The target is the carbon storage regulator from Pirellula sp. SH-Sr6A.

Target sequence: MQDFQSPQHGGGVMLSLRRRVGQSIILVADEIRINLRLICRNGDEVLLQVSAVDDSAAGDGEIAAVVKRVRKESFLLKIGKIDVTIWVVNFNDQGVLLSFDAPPEVVIYRREITRSVAAGGSNGSSS

Starting nanobody (VHH), numbered sequentially along the chain: QVQLVESGGGLVQAGGSLRLSCAASRSISGLESMGWYRQAPGKQRELVADITRDGSTKYADSVKGRFTIARDNAKNTAYLQMNSLKPEDTAVYYCNADTDGDYPLFLWGQGTQVTVSS

Predicted complex (target, then binder):
Amino acid sequence: MQDFQSPQHGGGVMLSLRRRVGQSIILVADEIRINLRLICRNGDEVLLQVSAVDDSAAGDGEIAAVVKRVRKESFLLKIGKIDVTIWVVNFNDQGVLLSFDAPPEVVIYRREITRSVAAGGSNGSSS
Amino acid sequence: QVQLVESGGGLVQAGGSLRLSCAASRSISGLESMGWYRQAPGKQRELVADITRDGSTKYADSVKGRFTIARDNAKNTAYLQMNSLKPEDTAVYYCNADTDGDYPLFLWGQGTQVTVSS
Repeated sequence: MQDFQSPQHGGGVMLSLRRRVGQSIILVADEIRINLRLICRNGDEVLLQVSAVDDSAAGDGEIAAVVKRVRKESFLLKIGKIDVTIWVVNFNDQGVLLSFDAPPEVVIYRREITRSVAAGGSNGSSS
Repeated sequence: QVQLVESGGGLVQAGGSLRLSCAASRSISGLESMGWYRQAPGKQRELVADITRDGSTKYADSVKGRFTIARDNAKNTAYLQMNSLKPEDTAVYYCNADTDGDYPLFLWGQGTQVTVSS
């Protein structure tokens, strides 16, 4: 139900998702699936873990990076040949707001909505 | 739809000053911060200055002491006073705003060019 827009050329509104510590976002592009997990929040800093997705019930797949950022900073995630810029926007009692500047072929969703929906099926709604 | 509109860019000699303005096209519910980012060719967009609803400010190290951010909450407008400009300040400057709440926004302006000649 959520419309994804990527205003890479100036103005507009970006996809934004709020996550609590321990929660993940899945990014899919070029048949590559990436798990982005909020590891911890310490004052003005957050740690974000980038890992492979493993559909076994063993937790996160292989860890590719751990990224430390403060409010209003960003980092570049390369998924194959596709670039996604991830912003750490603001913090509140409900978590950390992350925003995504990505091409439309990148599918982005909260990990907890993957129960009955495969990566090739319909995109899930917000939780 | 809310739009952020920048103004005040242009060409200026090194050591000169410019004042950028950014106005929201209408009131923004839950407006948390307004700020300025800049992007030079071939570089990533970087934070220049940010000001929160309570007046707290954050500046890039490269502009501290030279740039000052302010906001007028009644007009939903932010201002960036840029003094002692250097050629390395040359970039497109983008206004940015974010909101809090159930449907938060992260908004960008269209950008305004600042060019500082030596």

All structures and mutation effects described here come from computation, not from experiment.

The first candidate, N96Y/P104G, ranks higher than the starting nanobody. Both mutations lie in CDR3. N96 hydrogen-bonds to the target's K72, whereas Y96 rests against that lysine, and G104 gives up most of the proline's contact with target L97. Nearby, target R18 trades a salt bridge with binder D100 for a hydrogen bond to the G101 backbone. Glycine may let the loop settle differently, although the two mutations cannot be judged separately. This candidate becomes the parent sequence.

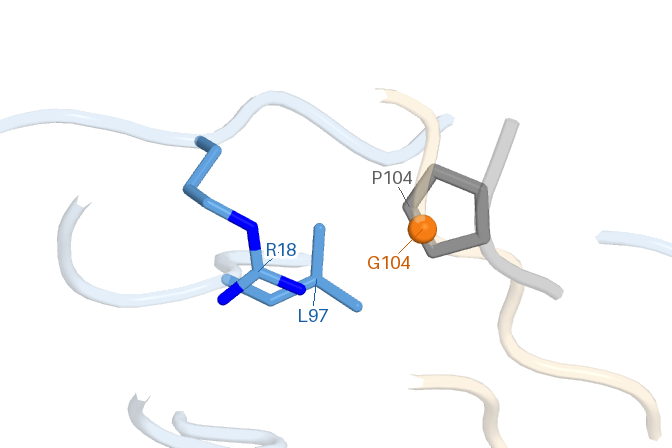
P104G beside target R18 and L97, with the old side chain in gray, the new one in orange and target residues in blue. These views use one predicted model apiece and draw its polar contacts as dashes; the text goes by what most predictions agree on, which may be fewer bonds.

With Y96D/F106Q, predicted affinity increases. D96 forms a salt bridge with target K72, joining the binder's D50 and D98 around that positive charge. Further along CDR3, Q106 loses the phenylalanine's contact with target W87 but still lies against M14, V89 and S99, and it adds a hydrogen bond to S99 and a backbone hydrogen bond to S16. Both positions exchange an aromatic ring for polar interactions, which plausibly suit these partners better. The two mutations are carried forward.

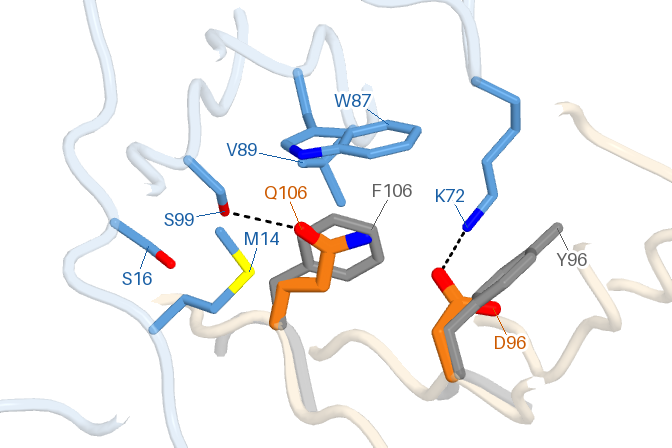
F106Q and Y96D with target M14, S16, K72, W87, V89 and S99.

D98N/Q106F is predicted to be deleterious. In CDR3, N98 preserves the hydrogen bond to target N90, but its neutral amide cannot form the salt bridge with K72. F106 recovers contact with target W87 at the price of the bonds to S16 and S99, and binder D100 loses its bond to target N92. The restored aromatic packing apparently does not make up for these polar losses.

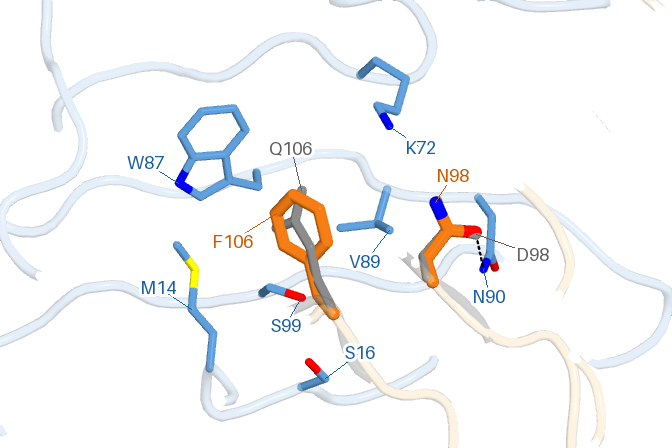
Q106F and D98N among target residues including S16, K72, W87, N90 and S99.

The candidate D50E/Q106I ranks far lower than the parent sequence. It yields no reliable model of the complex, so only the old contacts can guide interpretation. D50, in CDR2, forms salt bridges with target R71 and K72, and glutamate keeps the charge but may carry it too far. Isoleucine at 106 has no side-chain group that can hydrogen-bond to target S99.

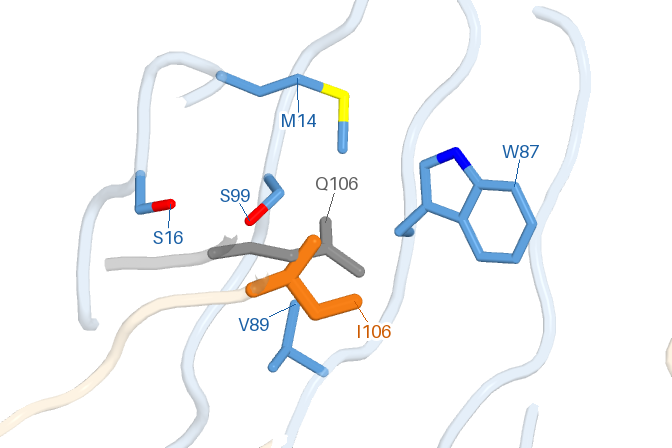
Q106I near target M14, S16, W87, V89 and S99.

For S33A/D50F/D100Y, predicted affinity is much lower. A33, in CDR1, lacks the hydroxyl that bonded to target K72, and F50 lies against R71 and K72 without balancing their charge. In CDR3, Y100 replaces a hydrogen bond to target N92 with simple packing. Binder K58 also loses its links to target D44 and R71. Depriving the basic pair of polar partners is a likely cause.

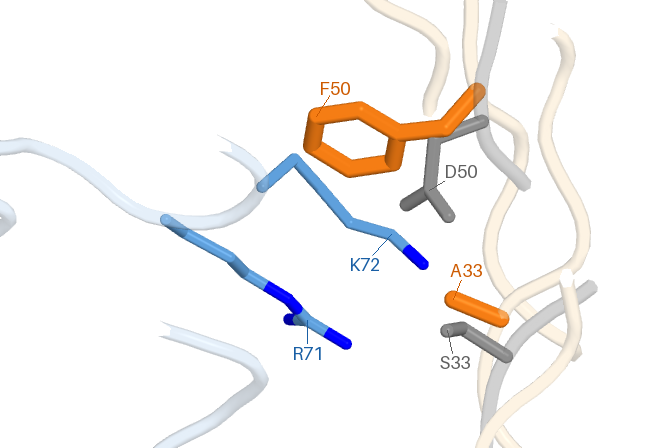
D50F and S33A next to target R71 and K72.

D98K/G101E, both in CDR3, is predicted to be highly damaging, and the nanobody cannot be placed with confidence. In the parent sequence, D98 pairs with target K72, so a lysine here would be expected to turn attraction into repulsion. G101 bonds to target R18 through its backbone, an arrangement that adding a side chain might disturb even when its charge is complementary.

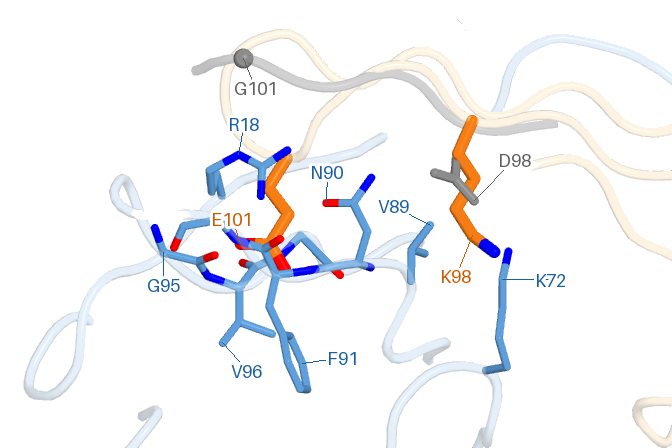
D98K and G101E laid onto the parent sequence's pose, near target R18, K72, V89, N90 and N92.

With D100S/L107E, predicted affinity decreases sharply. Before mutation, these CDR3 residues provide a hydrogen bond to target N92 and a hydrophobic contact with target V13, respectively. Serine may be unable to stand in for the carboxylate in the former, and charged glutamate is a poor chemical match for valine. The mutant's binding mode is uncertain, so neither explanation can be checked.

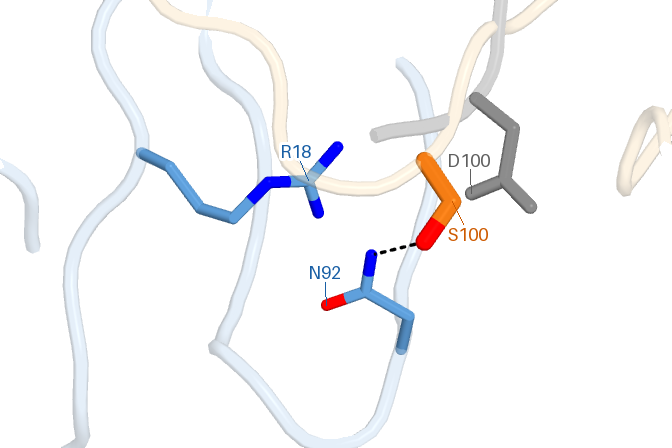
D100S with target R18 and N92.

K58R/D102T is predicted to be roughly neutral. In CDR2, R58 keeps the hydrogen bond to the backbone of target R71 and packs against that residue, but it loses the salt bridge with target D44 and brings like charges together. Binder D50 also loses its salt bridge with target K72. In CDR3, T102 hydrogen-bonds to target Q94, which the aspartate only rested against. Gains and losses may cancel, and the parent sequence is retained.

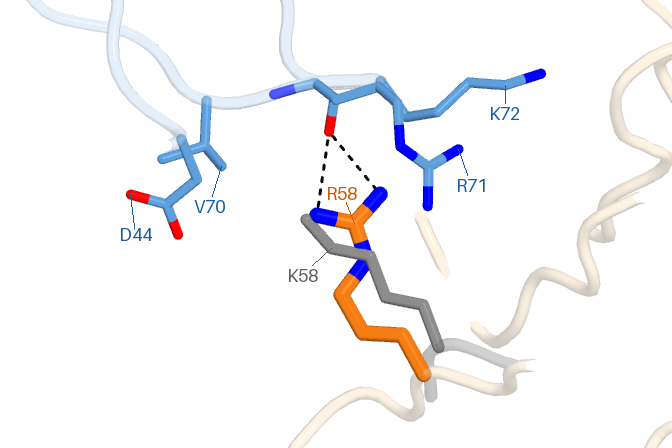
K58R beside target D44, V70, R71 and K72.

D98Q/T99S is predicted to be strongly deleterious, leaving no dependable structure to inspect. In the parent sequence's CDR3, D98 forms a salt bridge with target K72 and a hydrogen bond to N90, while T99 makes a backbone hydrogen bond to N90. Serine could in principle preserve that last bond, but glutamine is uncharged and longer than aspartate. Loss of the acid at 98 is therefore the more plausible cause, though it is not tested alone.

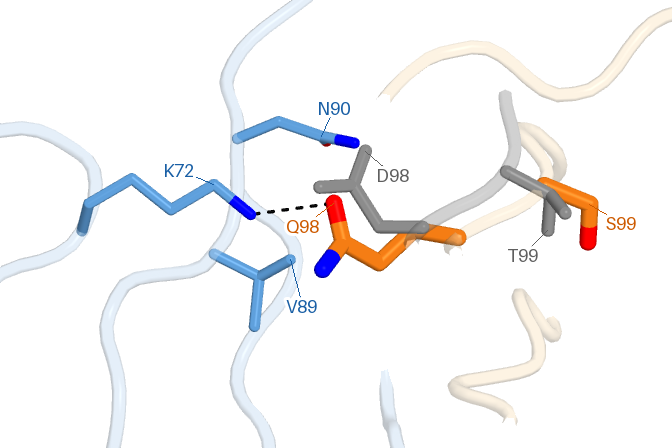
D98Q and T99S with target K72, V89 and N90.

For D96H/Q106R, predicted affinity decreases steeply, and the modelled complex is too uncertain to give new contacts. Histidine is mostly neutral, so it would be a weak substitute for the aspartate that pairs with target K72. Arginine at 106 would put a long, charged side chain where glutamine fits among target M14, V89 and S99 and hydrogen-bonds to the serine. Either CDR3 mutation could account for the loss.

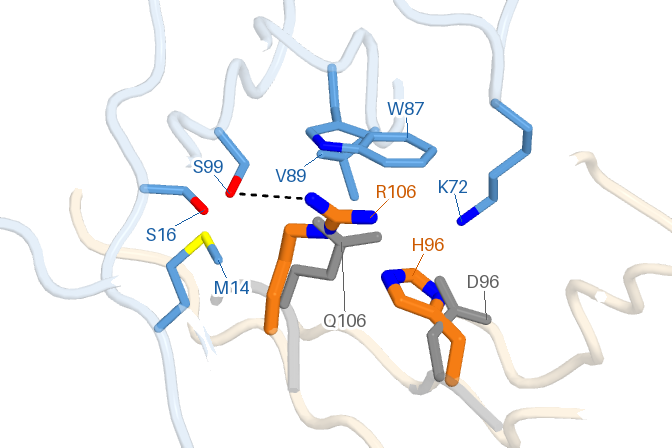
Q106R and D96H near target M14, S16, K72, W87, V89 and S99.

The pair E32D/Q106F ranks lower. Either acid at position 32, in CDR1, only grazes target N90. F106 again exchanges the hydrogen bonds to target S16 and S99 for contact with W87. Meanwhile, binder framework residues R45 and L47 lose their packing against target W87 and K72, and binder K58 loses its salt bridge with target D44. The result fits a preference for glutamine at 106, though E32D may contribute.

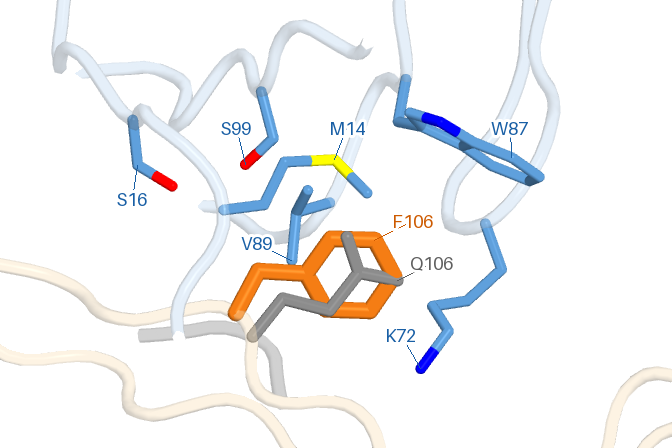
Q106F with target M14, S16, K72, W87, V89 and S99.

With D100T/L105F, predicted affinity is far lower, and no trustworthy arrangement of the two proteins emerges. Threonine removes the charge at 100 and branches close to the CDR3 backbone, which could upset the hydrogen bond to target N92. Phenylalanine is bulkier than the leucine that touches target V13, but remains hydrophobic. This candidate alone cannot show which mutation is responsible.

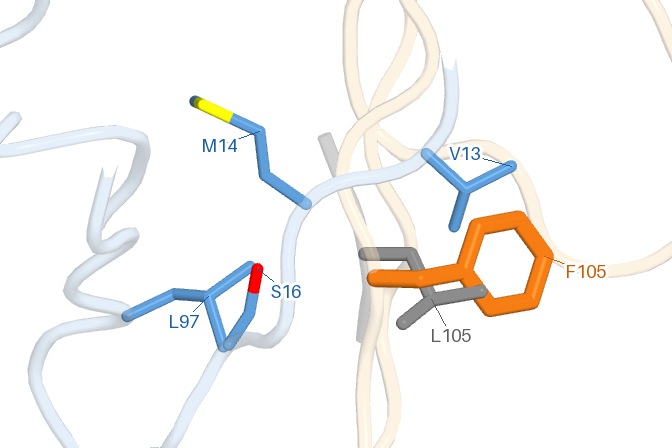
L105F beside target V13, M14, S16 and L97.

S33W/T99Y is predicted to be severely damaging, and the nanobody's position on the target is left in doubt. S33, in CDR1, is a small hydrogen-bonding partner for target K72, and tryptophan would remove its hydroxyl while probably crowding the acids around that lysine. In CDR3, the bulk of Y99 might shift the backbone that bonds to target N90.

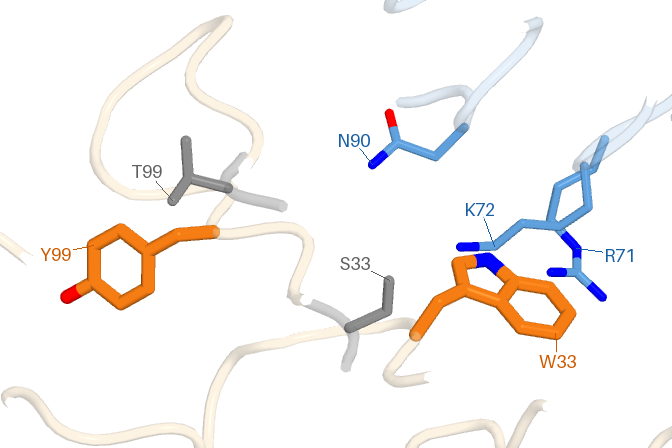
S33W and T99Y with target R71, K72 and N90.

The CDR3 candidate G101V/D102M/Q106F ranks far lower. V101 keeps the backbone hydrogen bond to target R18, and M102 adds another while still touching target Q94, so these local contacts do not explain the drop. F106 once more gives up the bonds to target S16 and S99. Elsewhere, binder K58 loses its bond to target R71, D98 no longer rests against target N90, and D100 reaches target N92 only through a backbone bond. The penalty is larger than in the other Q106F candidates, which suggests that the loop accommodates the mutations at 101 and 102 poorly.

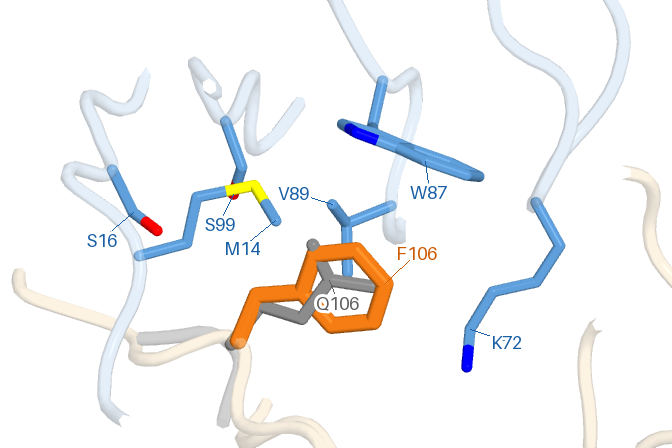
Q106F among target M14, S16, K72, W87, V89 and S99.

For D50E/D98N/G104S, predicted affinity is much lower, with no convincing model of the bound state. Two of the aspartates that form salt bridges with target K72 change at once, one lengthened and the other neutralized. G104 only brushes target S16, R18 and L97, but serine could restrict how CDR3 bends there. Each mutation looks conservative, yet small changes may matter where several side chains converge on one charge.

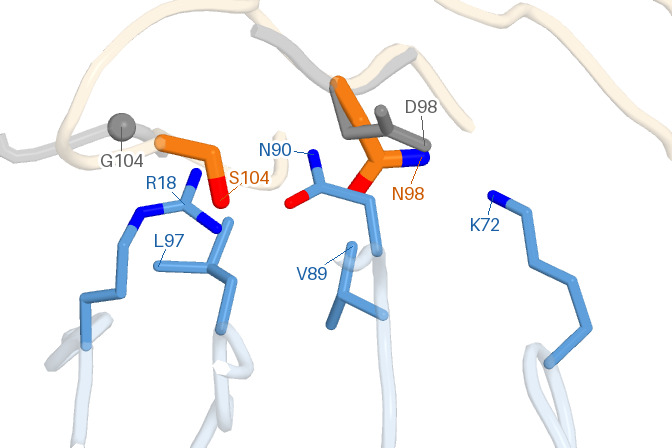
D98N and G104S laid onto the parent sequence's pose, with target R18, K72, V89, N90 and L97.

E32K/R53S/L105F is predicted to be beneficial. Where E32 scarcely reached target N90, K32 lies against it and hydrogen-bonds to the backbone of target F91. Position 53, in CDR2, has no persistent target contact before or after. F105 retains the leucine's contact with target V13, and binder L107 gains one with target G12, although binder K58 loses its bond to R71. The new CDR1 contacts are the most visible explanation, but the three effects cannot be separated. Since phenylalanine at 105 is accommodated here, D100T becomes the likelier culprit in D100T/L105F. All three mutations enter the parent sequence.

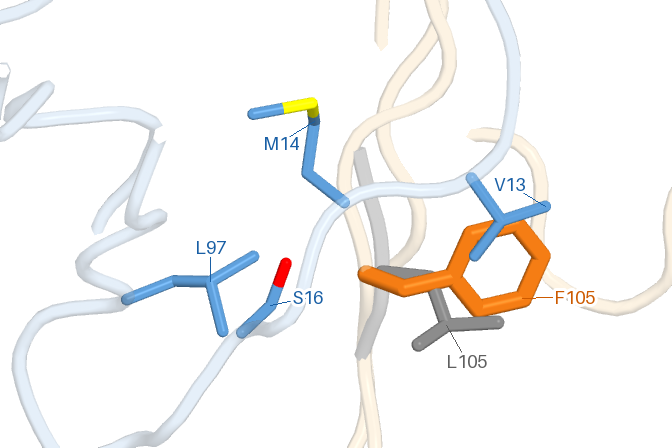
L105F with target V13, M14, S16 and L97.

With D98Y/T99L/F105S, predicted affinity decreases greatly. Y98 hydrogen-bonds to target R18 and lies against V89, N90 and L97, but the salt bridge with K72 is gone. L99 loses the backbone bond to target N90, and S105 gives up the hydrophobic contact with V13. Binder residues 100 to 102 gain polar contacts with target R18 and N92, while binder K32 loses both of its contacts and D50 loses its salt bridge with target R71. CDR3 appears to rearrange at the expense of more valuable interactions, and the parent sequence stays as it is.

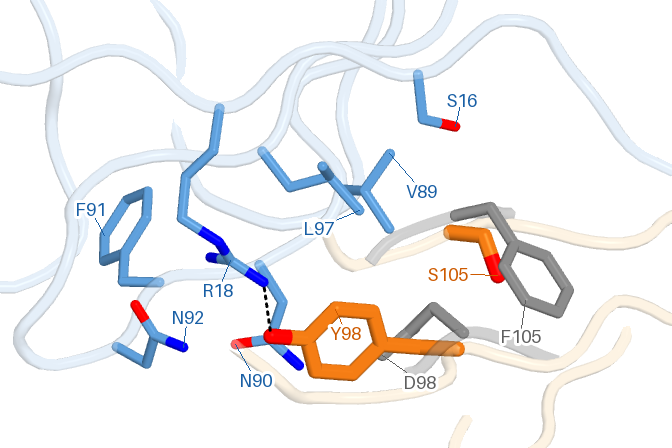
D98Y and F105S near target S16, R18, V89, N90, F91, N92 and L97.

The best design overall carries E32K/R53S/N96D/P104G/L105F/F106Q relative to the starting nanobody. It ranks far higher than that starting point, and its interface is predicted with confidence.

Final sequence: QVQLVESGGGLVQAGGSLRLSCAASRSISGLKSMGWYRQAPGKQRELVADITSDGSTKYADSVKGRFTIARDNAKNTAYLQMNSLKPEDTAVYYCDADTDGDYGFQLWGQGTQVTVSS

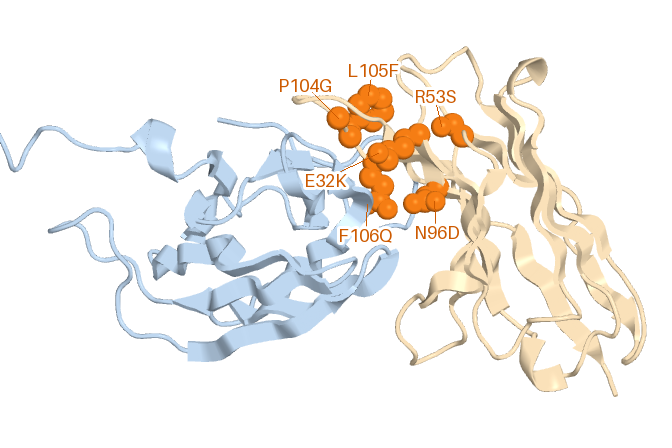
The whole final complex, with the target in pale blue, the binder in pale orange and the side chains that differ from the start as orange spheres.

Above all, the predictions favor a binder that surrounds target K72 with short polar side chains: aspartates at 50, 96 and 98, and a serine at 33. D50 also pairs with target R71. Every candidate that replaces one of these aspartates ranks lower, even with glutamate or asparagine, although each carries other mutations too.

Along target residues 90 to 92, the favored binder offers lysine at 32, a backbone hydrogen bond at T99 and aspartate at 100, with glycines at 101 and 104 that may help CDR3 turn. At 106, the predictions prefer glutamine, which combines packing with hydrogen bonding, over phenylalanine, isoleucine or arginine. Hydrophobic side chains suit 105 and 107, against target V13. Framework residues Y37, R45, L47 and W108 supply further packing around target M14, K72 and W87, though no candidate tests them. The changes to avoid are removing or reversing negative charge near target K72, crowding that site with aromatic rings, replacing binder D100, and putting polar or charged side chains against target V13.